# Side-chain swaps in a minibinder against a SpoVT-AbrB domain-containing protein

The surface that this binder covers is made of strands, adjoining loops and a helical stretch, and it combines nonpolar side chains with polar groups and several lysines. It belongs to a SpoVT-AbrB domain-containing protein from Methanosarcinaceae, and the sequence shown may be a single domain of that protein. All structures and changes in binding described here are computed, and none has been checked by measurement.

Target sequence: MIPAFSIDEKVRAYIRKSGKDFRLSTSPDGPVLLPIEEISPKSSDIKILIGSNILYVSKLQAKYIKKIDWPMVERYLNSSGESKA

Starting minibinder, 93 residues: SVKERLLRELEGVVEEWARILFESIARGDDSSETIDSIAQAFAWKVFYLEEQFLAREGGLSEEEKDRIMEQVMERVMELFFGRAEQLLREAAS

The predicted pose of the binder on its target:
């Protein structure tokens, strides 16, 4: 199924290079992409293949979004503790 | 019901965001891009809050939670736009 929203190339490039699967998630400050180790996908989620990785998006949220953009990745990067820190 | 309790929990955020929308329009910042941006920010706030609320509820399947979240989102979007419209009418009278 073709989703109604777009995914910015910068986000696609990040996911491909990260080697991680992500789920579009909520936060107090807005949407955020989180690794699936932090938030488990639902069986009903839309699965978007990006290189060798999957981006999961809630079927319900997909009705209301127009774009997955860099701030959603940036929120993850800003809020995540570096695993090596 | 769970849906009614959740709607009650969201009353404050509906009012807050309706006033944000009203103030933007009242000052002349009323392009479709601006209105969409505010509505999407509101929707993301609601999705966050309803997920937190439903995470505490027991005895609901994932399908039931999804249905409640969808119904509640549709309802609060109506209330949000309706309230902003009401505020604009009051300001114009």
């Amino acid at each position: 199924m073709i989703p109604a929203f777009s995914i910015d190339e910068k986000v696609r490039a990040y996911i491909r290079k990260s080697g991680k699967d992500f789920r579009l998630s909520t936060s107090p400050d807005g949407p955020v992409l989180l690794p699936i180790e932090e938030i488990s996908p639902k069986s009903s989620d839309i699965k978007i293949l990006i290189g060798s990785n999957i981006l999961y998006v809630s079927k319900l949220q997909a009705k209301y979004i127009k774009k997955i953009d860099w701030p959603m990745v940036e929120r993850y990067l800003n809020s995540s503790g570096e695993s090596k820190a | 019901s769970v849906k009614e309790r959740l709607l009650r929990e969201l009353e404050g955020v509906v009012e807050e965001w309706a006033r944000i929308l009203f103030e933007s329009i009242a000052r002349g910042d009323d392009s479709s891009e601006t209105i969409d941006s505010i509505a999407q920010a509101f929707a993301w706030k609601v999705f966050y809050l309803e997920e937190q609320f439903l995470a505490r509820e027991g005895g609901l399947s994932e399908e039931e939670k999804d249905r409640i979240m969808e119904q509640v989102m549709e309802r609060v979007m109506e209330l949000f736009f309706g309230r902003a419209e009401q505020l604009l009418r009051e300001a114009a009278s």

The binder meets the target with its second and third helices. Each round makes one or two swaps in the incumbent, the best design so far, and is judged against it. Swaps carry forward only when the variant becomes the incumbent.

## The aromatic face of helix 2

Round 1 puts histidine in place of Phe47, a binder residue that rests against Leu60, Gln61 and Tyr64 of the target helix. The swap is predicted to impair binding severely. Histidine reaches target Thr26, Leu60 and Gln61 but loses Tyr64, and binder Glu70 parts from Leu60. A smaller, more polar ring probably suits this largely nonpolar patch poorly.

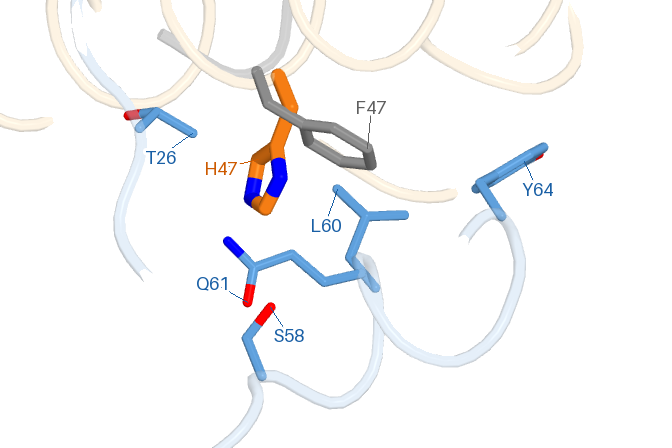
Histidine in place of Phe47 near target Thr26, Leu60, Gln61 and Tyr64, with the old side chain gray, the new one orange and target residues blue. Throughout, dashed lines are the polar contacts of just the one model drawn; the text follows the consensus of the predictions, so the two can differ.

Round 2 tries serine in place of Tyr48, whose ring lies along target Thr26, Ser27 and Pro28, where a strand runs into a loop. This is predicted to be damaging. Serine only grazes Thr26 and Ser27 and misses Pro28. Aromatic rings stack well on proline, so the loss of that cover is a likely cause.

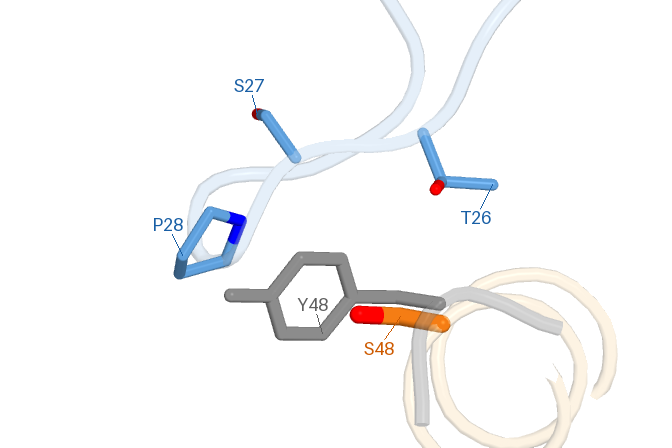
Serine in place of Tyr48, beside target Thr26, Ser27 and Pro28.

In round 3, threonine stands in place of Phe47, the binder's ring against target Leu60, Gln61 and Tyr64. The change is predicted to be highly damaging. Threonine touches target Thr26 and hydrogen-bonds to Gln61, but reaches neither Leu60 nor Tyr64. Neither that bond nor a new salt bridge from binder Glu74 to target Lys63 appears to repay the lost nonpolar contact.

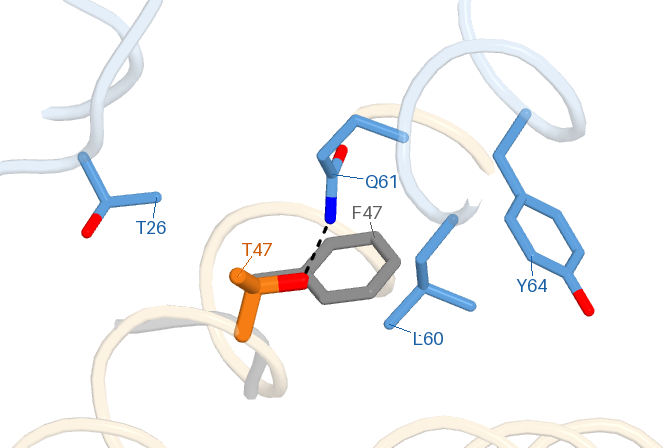
Threonine in place of Phe47, with target Thr26, Leu60, Gln61 and Tyr64.

Round 4 combines glutamate in place of Gln40 with aspartate in place of Trp44. The glutamine only skims target Tyr64 and Lys66, whereas the tryptophan spans target Leu24, Thr26, Pro31, Gln61 and Ile65. The pair is predicted to impair binding greatly. Glu40 meets Ile65 and hydrogen-bonds to the Lys66 backbone, but Asp44 contacts only target Gly30 and Pro31. Trading a broad ring for a small charged group is the likeliest cause, although neither swap is tested alone.

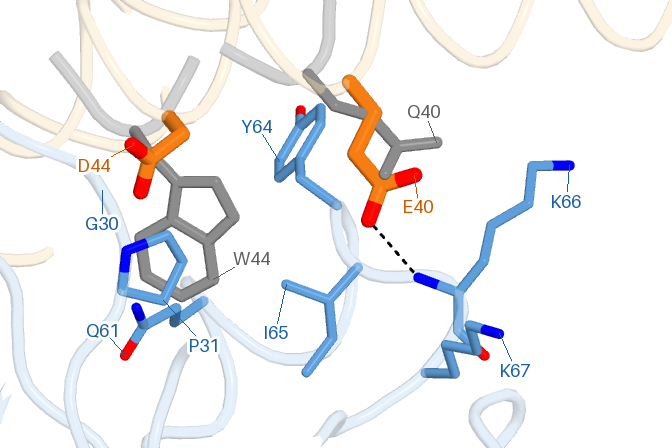
Aspartate in place of Trp44 and glutamate in place of Gln40, with target Gly30, Pro31, Gln61, Tyr64, Ile65 and Lys66.

## Helix 3 and its neighbors on helix 2

Round 5 places glutamate in place of Asp66, a binder residue that forms a salt bridge with Lys42 in a target loop. The swap is predicted to improve binding, and the variant becomes the incumbent. Glu66 makes the same salt bridge, so the contacts do not explain the gain. The longer side chain may simply sit more comfortably here.

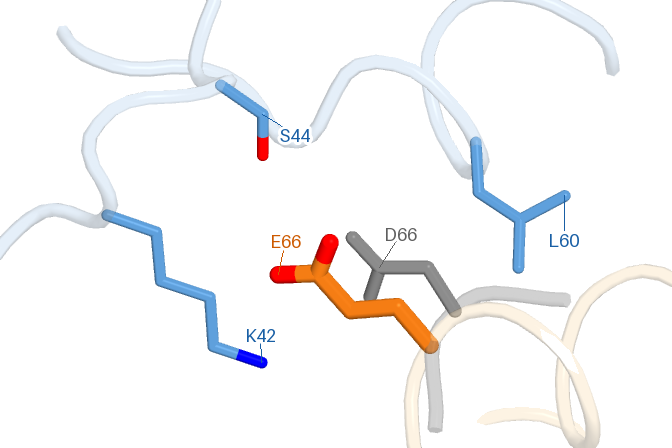
Glutamate in place of binder Asp66, near target Lys42, Ser44 and Leu60.

Round 6 introduces alanine in place of Thr34, which has no lasting contact with the target, and lysine in place of Met69, which brushes target Leu60. Together they are predicted to be tolerated, and the incumbent stands. Ala34 also stays clear of the target. Lys69 brings a positive charge near target Lys42, and binder Glu51 loses its hold on target Thr26. Why these changes carry no evident cost is unclear.

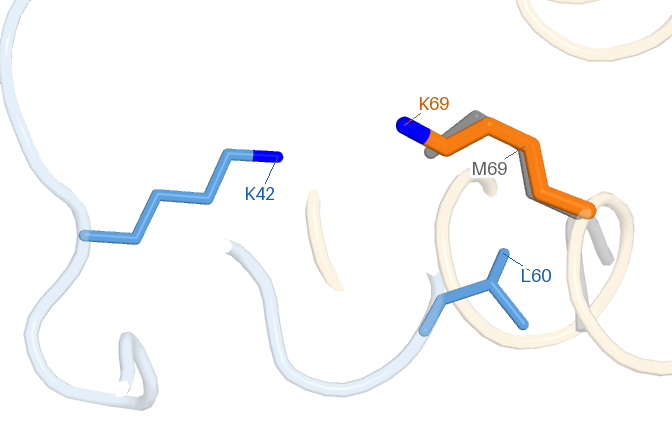
Lysine in place of Met69, with target Lys42 and Leu60.

Round 7 has valine in place of Glu50, which lightly touches target Leu60, and aspartate in place of Glu51, which leans on target Thr26 and hydrogen-bonds to it. Predicted binding is about the same, and neither swap is kept. Val50 makes no steady contact, Asp51 retains the hydrogen bond, and binder Met69 settles against Leu60. The full length of the glutamate at position 51 seems dispensable.

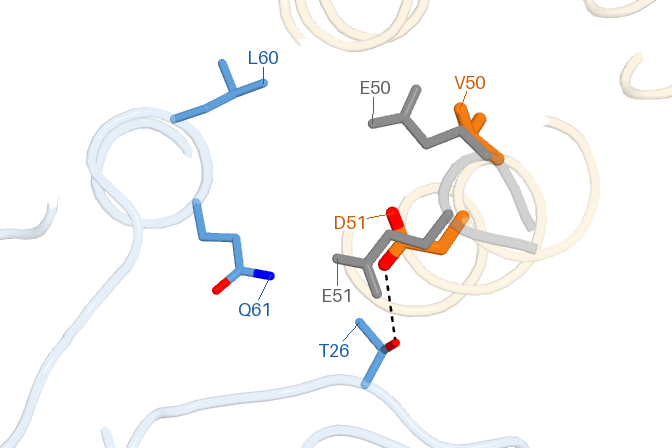
Aspartate in place of Glu51 and valine in place of Glu50, near target Thr26, Leu60 and Gln61.

Phenylalanine in place of Tyr48, in round 8, removes the hydroxyl from the ring that covers target Thr26, Ser27 and Pro28. The swap is predicted to be tolerated, without displacing the incumbent. Phenylalanine covers the same residues, and binder Glu74 gains a salt bridge to target Lys63. Set beside the serine result, this suggests that the ring matters more than the hydroxyl.

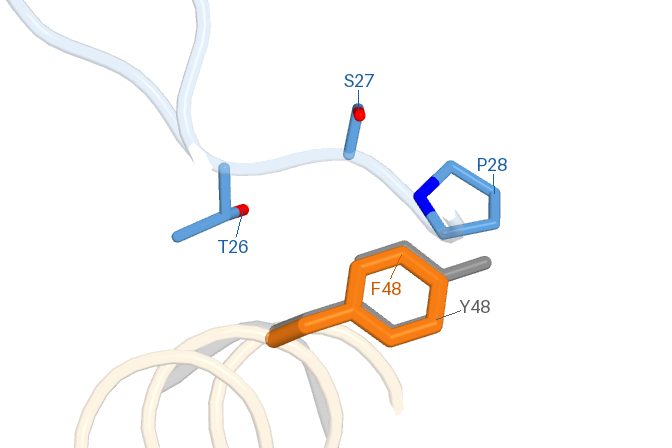
Phenylalanine in place of Tyr48, alongside target Thr26, Ser27 and Pro28.

Round 9 pairs tryptophan in place of Glu66 with valine in place of Glu70. These binder glutamates form salt bridges with target Lys42 and Lys63, respectively, and Glu70 also lies against target Leu60. The combination is predicted to impair binding. Both bridges disappear, while Val70 stays on Leu60 and Trp66 hardly reaches it. Lost charge pairing or poorly buried nonpolar bulk could be responsible, and the two swaps cannot be separated.

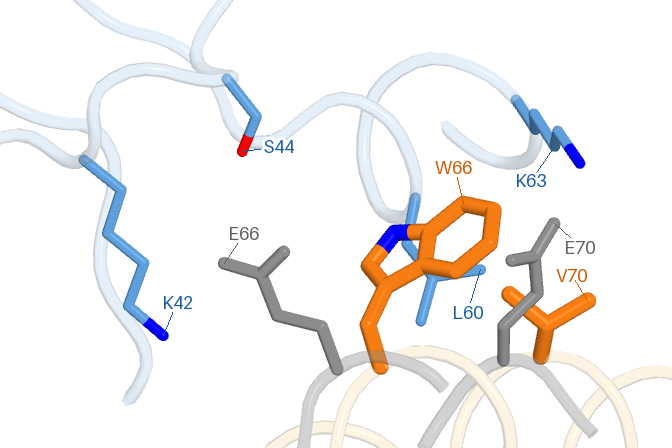
Valine in place of Glu70 and tryptophan in place of Glu66, with target Lys42, Leu60 and Lys63.

Round 10 sets isoleucine in place of Met73, which sits against target Tyr64. This is predicted to be advantageous, and Ile73 joins Glu66 in the incumbent. Isoleucine keeps the Tyr64 contact. Elsewhere, binder Glu51 gains a hydrogen bond to target Gln61, and binder Asp36 loses a salt bridge to target Lys66. A less flexible side chain may present a firmer surface to the tyrosine, though the contacts alone do not establish this.

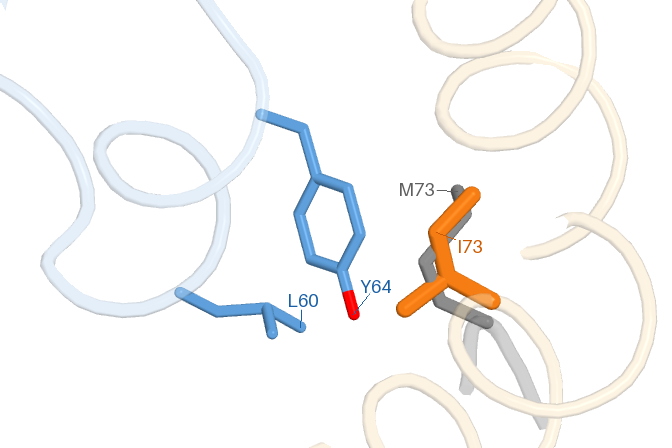
Isoleucine in place of Met73, beside target Leu60 and Tyr64.

In round 11, glutamine in place of Glu66 removes a binder charge that pairs with target Lys42. Binding is predicted to be essentially unchanged, so Glu66 stays. Gln66 loses the salt bridge and only grazes target Leu60. The bridge therefore seems inessential, and glutamate's advantage over aspartate may owe more to length than to charge.

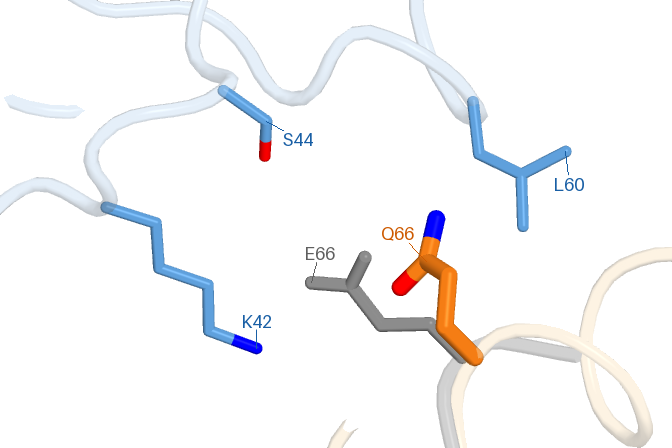
Glutamine in place of binder Glu66, with target Lys42, Ser44 and Leu60.

## The target helix and the surrounding loops

Round 12 tests glutamine in place of Phe47, the binder's partner for target Leu60, Gln61 and Tyr64. The swap is predicted to be severely damaging. Glutamine makes only glancing contact with those residues and with target Thr26, and binder Glu51 loses its hydrogen bond to Gln61. As with histidine and threonine, a polar side chain seems unable to replace the phenyl ring.

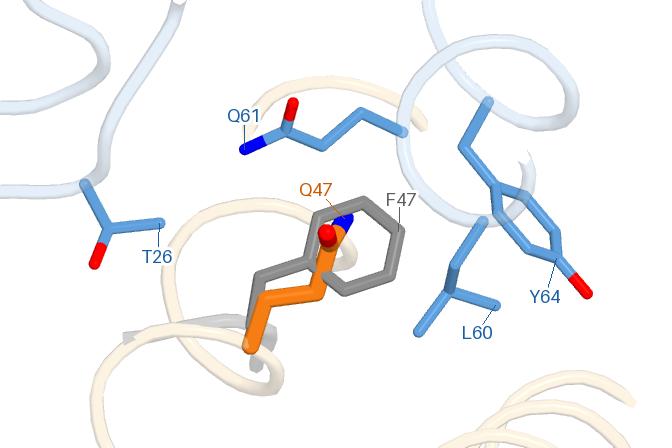
Glutamine in place of Phe47, near target Thr26, Leu60, Gln61 and Tyr64.

Round 13 brings valine in place of Gln40 and phenylalanine in place of Tyr48. In this incumbent, Gln40 touches target Ile65 and hydrogen-bonds to the backbone of target Lys66 and Lys67, while Tyr48 covers target Thr26, Ser27 and Pro28. The pair is predicted to be tolerated and is not carried forward. Phe48 keeps the tyrosine's contacts, Val40 meets target Tyr64, and binder Trp44 gains a hydrogen bond to the Tyr64 backbone. These gains may roughly offset the glutamine's lost bonds.

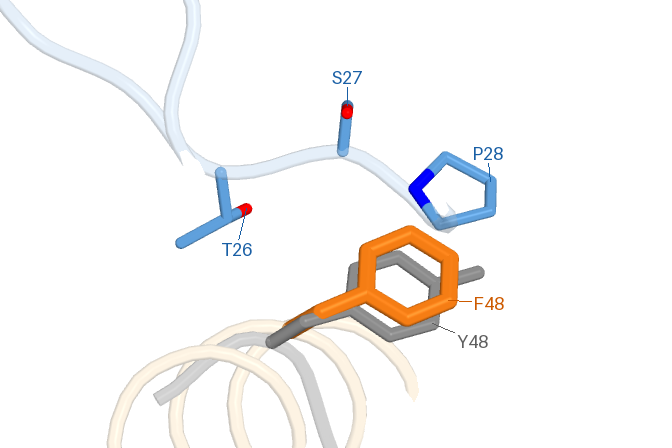
Phenylalanine in place of Tyr48, with target Thr26, Ser27 and Pro28.

Round 14 reverses a charge, with arginine in place of Glu62, a binder residue in marginal contact with target Lys42. The effect is predicted to be neutral, leaving the incumbent as it is. Arginine's contact with the lysine is just as faint, which probably explains why the charge matters so little.

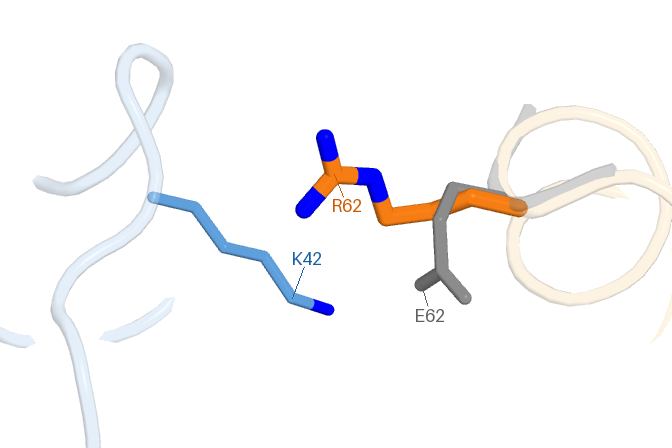
Arginine in place of Glu62, near target Lys42.

Round 15 returns to serine in place of Tyr48, the ring over target Thr26, Ser27 and Pro28, now in a binder carrying Glu66 and Ile73. It is again predicted to impair binding. This time serine hydrogen-bonds to the Ser27 backbone, but that bond is apparently worth less than the surface the ring covers.

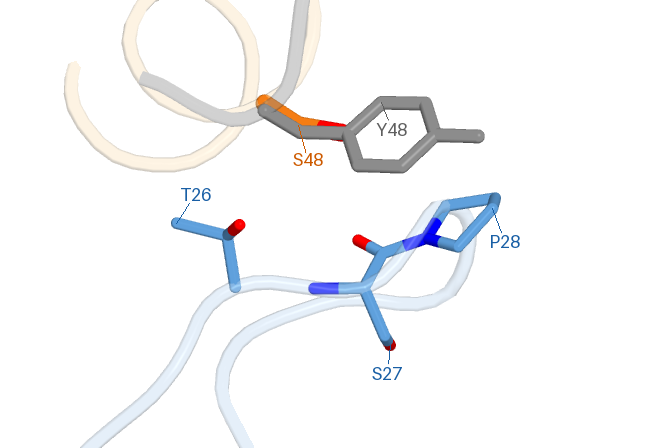
Serine in place of Tyr48, shown with target Thr26, Ser27 and Pro28.

Round 16 uses methionine in place of Phe47, which contacts target Leu60, Gln61 and Tyr64. This is predicted to be damaging, though less so than the polar swaps at this position. Methionine holds Leu60 and Gln61 but loses Tyr64, and the hydrogen bond from binder Glu51 to Gln61 goes too. A nonpolar chain seems to do part of the job, with the ring's breadth supplying the rest.

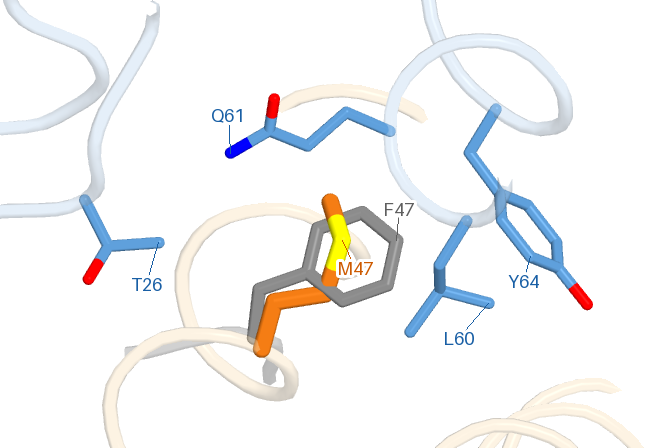
Methionine in place of Phe47, among target Thr26, Leu60, Gln61 and Tyr64.

In round 17, isoleucine goes in place of Tyr48, which lies across target Thr26, Ser27 and Pro28. The swap is predicted to impair binding. Isoleucine touches target Thr26 and Gly30 but leaves Ser27 and Pro28. Binder Trp44 picks up target Met72, while binder Glu51 loses its bond to target Gln61. Nonpolar character alone appears insufficient, probably because a branched chain cannot lie along the loop as a flat ring does.

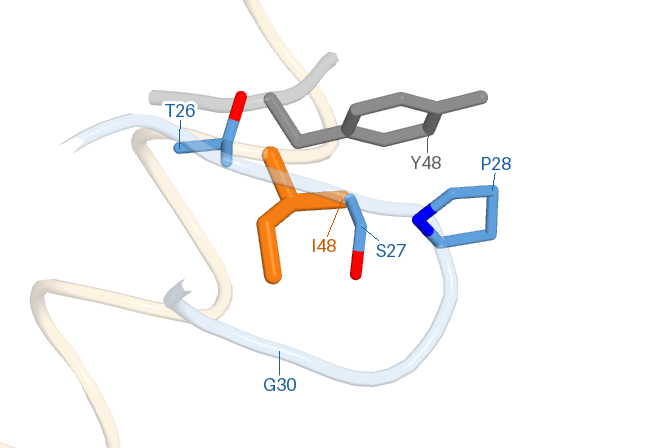
Isoleucine in place of Tyr48, with target Thr26, Ser27, Pro28 and Gly30.

## The edge beside target Tyr64 and Lys66

Round 18 combines glutamine in place of Asp36 with leucine in place of Gln40. The aspartate rests against target Lys66, and Gln40 contacts target Ile65 and bonds to the backbone of target Lys66 and Lys67. The pair is predicted to improve binding, and both swaps enter the incumbent. Gln36 only brushes Lys66, while Leu40 lies against target Tyr64. Binder Trp44 gains a hydrogen bond to the Tyr64 backbone, and binder Met77 loses contact with that tyrosine. Leucine may cover the ring more fully than the shorter valine of round 13, but this round alone cannot assign the credit.

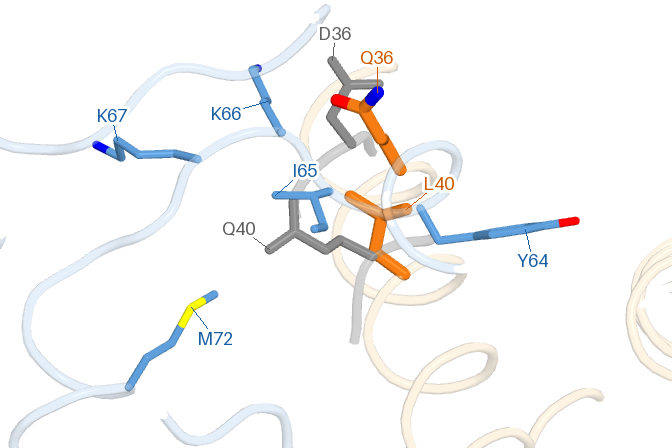
Leucine in place of Gln40 and glutamine in place of Asp36, near target Tyr64, Ile65, Lys66 and Lys67.

Round 19 puts aspartate back in place of Gln36, which is in light contact with target Lys66. The swap is predicted to be tolerated, and the incumbent keeps Gln36. Asp36 forms a salt bridge with Lys66 for no evident benefit, perhaps because water competes for charges at the edge. Since either residue serves at position 36, Leu40 is the likely source of the gain in round 18.

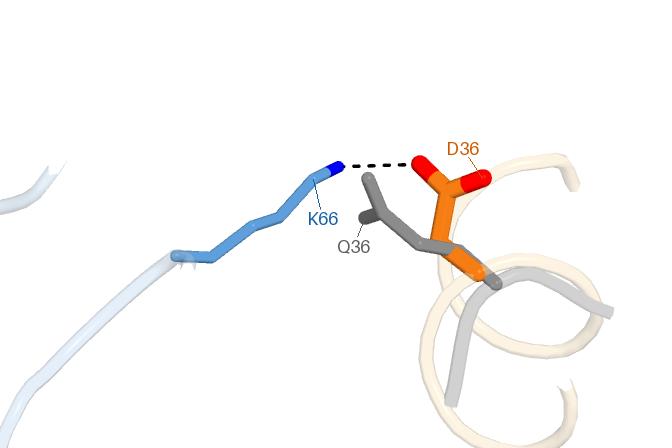
Aspartate in place of Gln36, beside target Lys66.

## The whole interface

The best design overall is the variant from round 18. It differs from the start by Gln36, Leu40, Glu66 and Ile73, is predicted to bind far better, and has an interface that is modelled with confidence.

Final sequence: SVKERLLRELEGVVEEWARILFESIARGDDSSETIQSIALAFAWKVFYLEEQFLAREGGLSEEEKERIMEQVIERVMELFFGRAEQLLREAAS

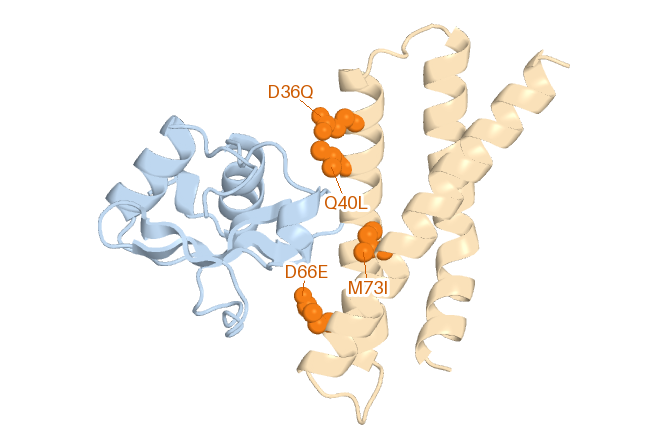
The whole final complex, with the target pale blue, the binder pale orange and the side chains that differ from the start as orange spheres.

The predictions favor an interface carried by aromatic side chains on binder helix 2. Position 47 is best served by phenylalanine against target Leu60, Gln61 and Tyr64. Position 48 calls for tyrosine or phenylalanine along target Thr26, Ser27 and Pro28. Tryptophan at position 44 reaches from the target's strands to its helix and appears worth keeping, although the evidence comes from a double swap. Around target Tyr64, the favored binder residues are leucine at position 40 and isoleucine at position 73.

The binder's polar edge is predicted to be more forgiving. Position 66 does better with glutamate than with aspartate and also accepts glutamine, while positions 36 and 62 tolerate changes of charge. The predictions argue against polar residues or methionine at position 47, serine or isoleucine at position 48, acidic residues at positions 40 and 44 together, and nonpolar replacements for both Glu66 and Glu70. Above all, they disfavor giving up an aromatic ring's contact in exchange for a hydrogen bond or salt bridge.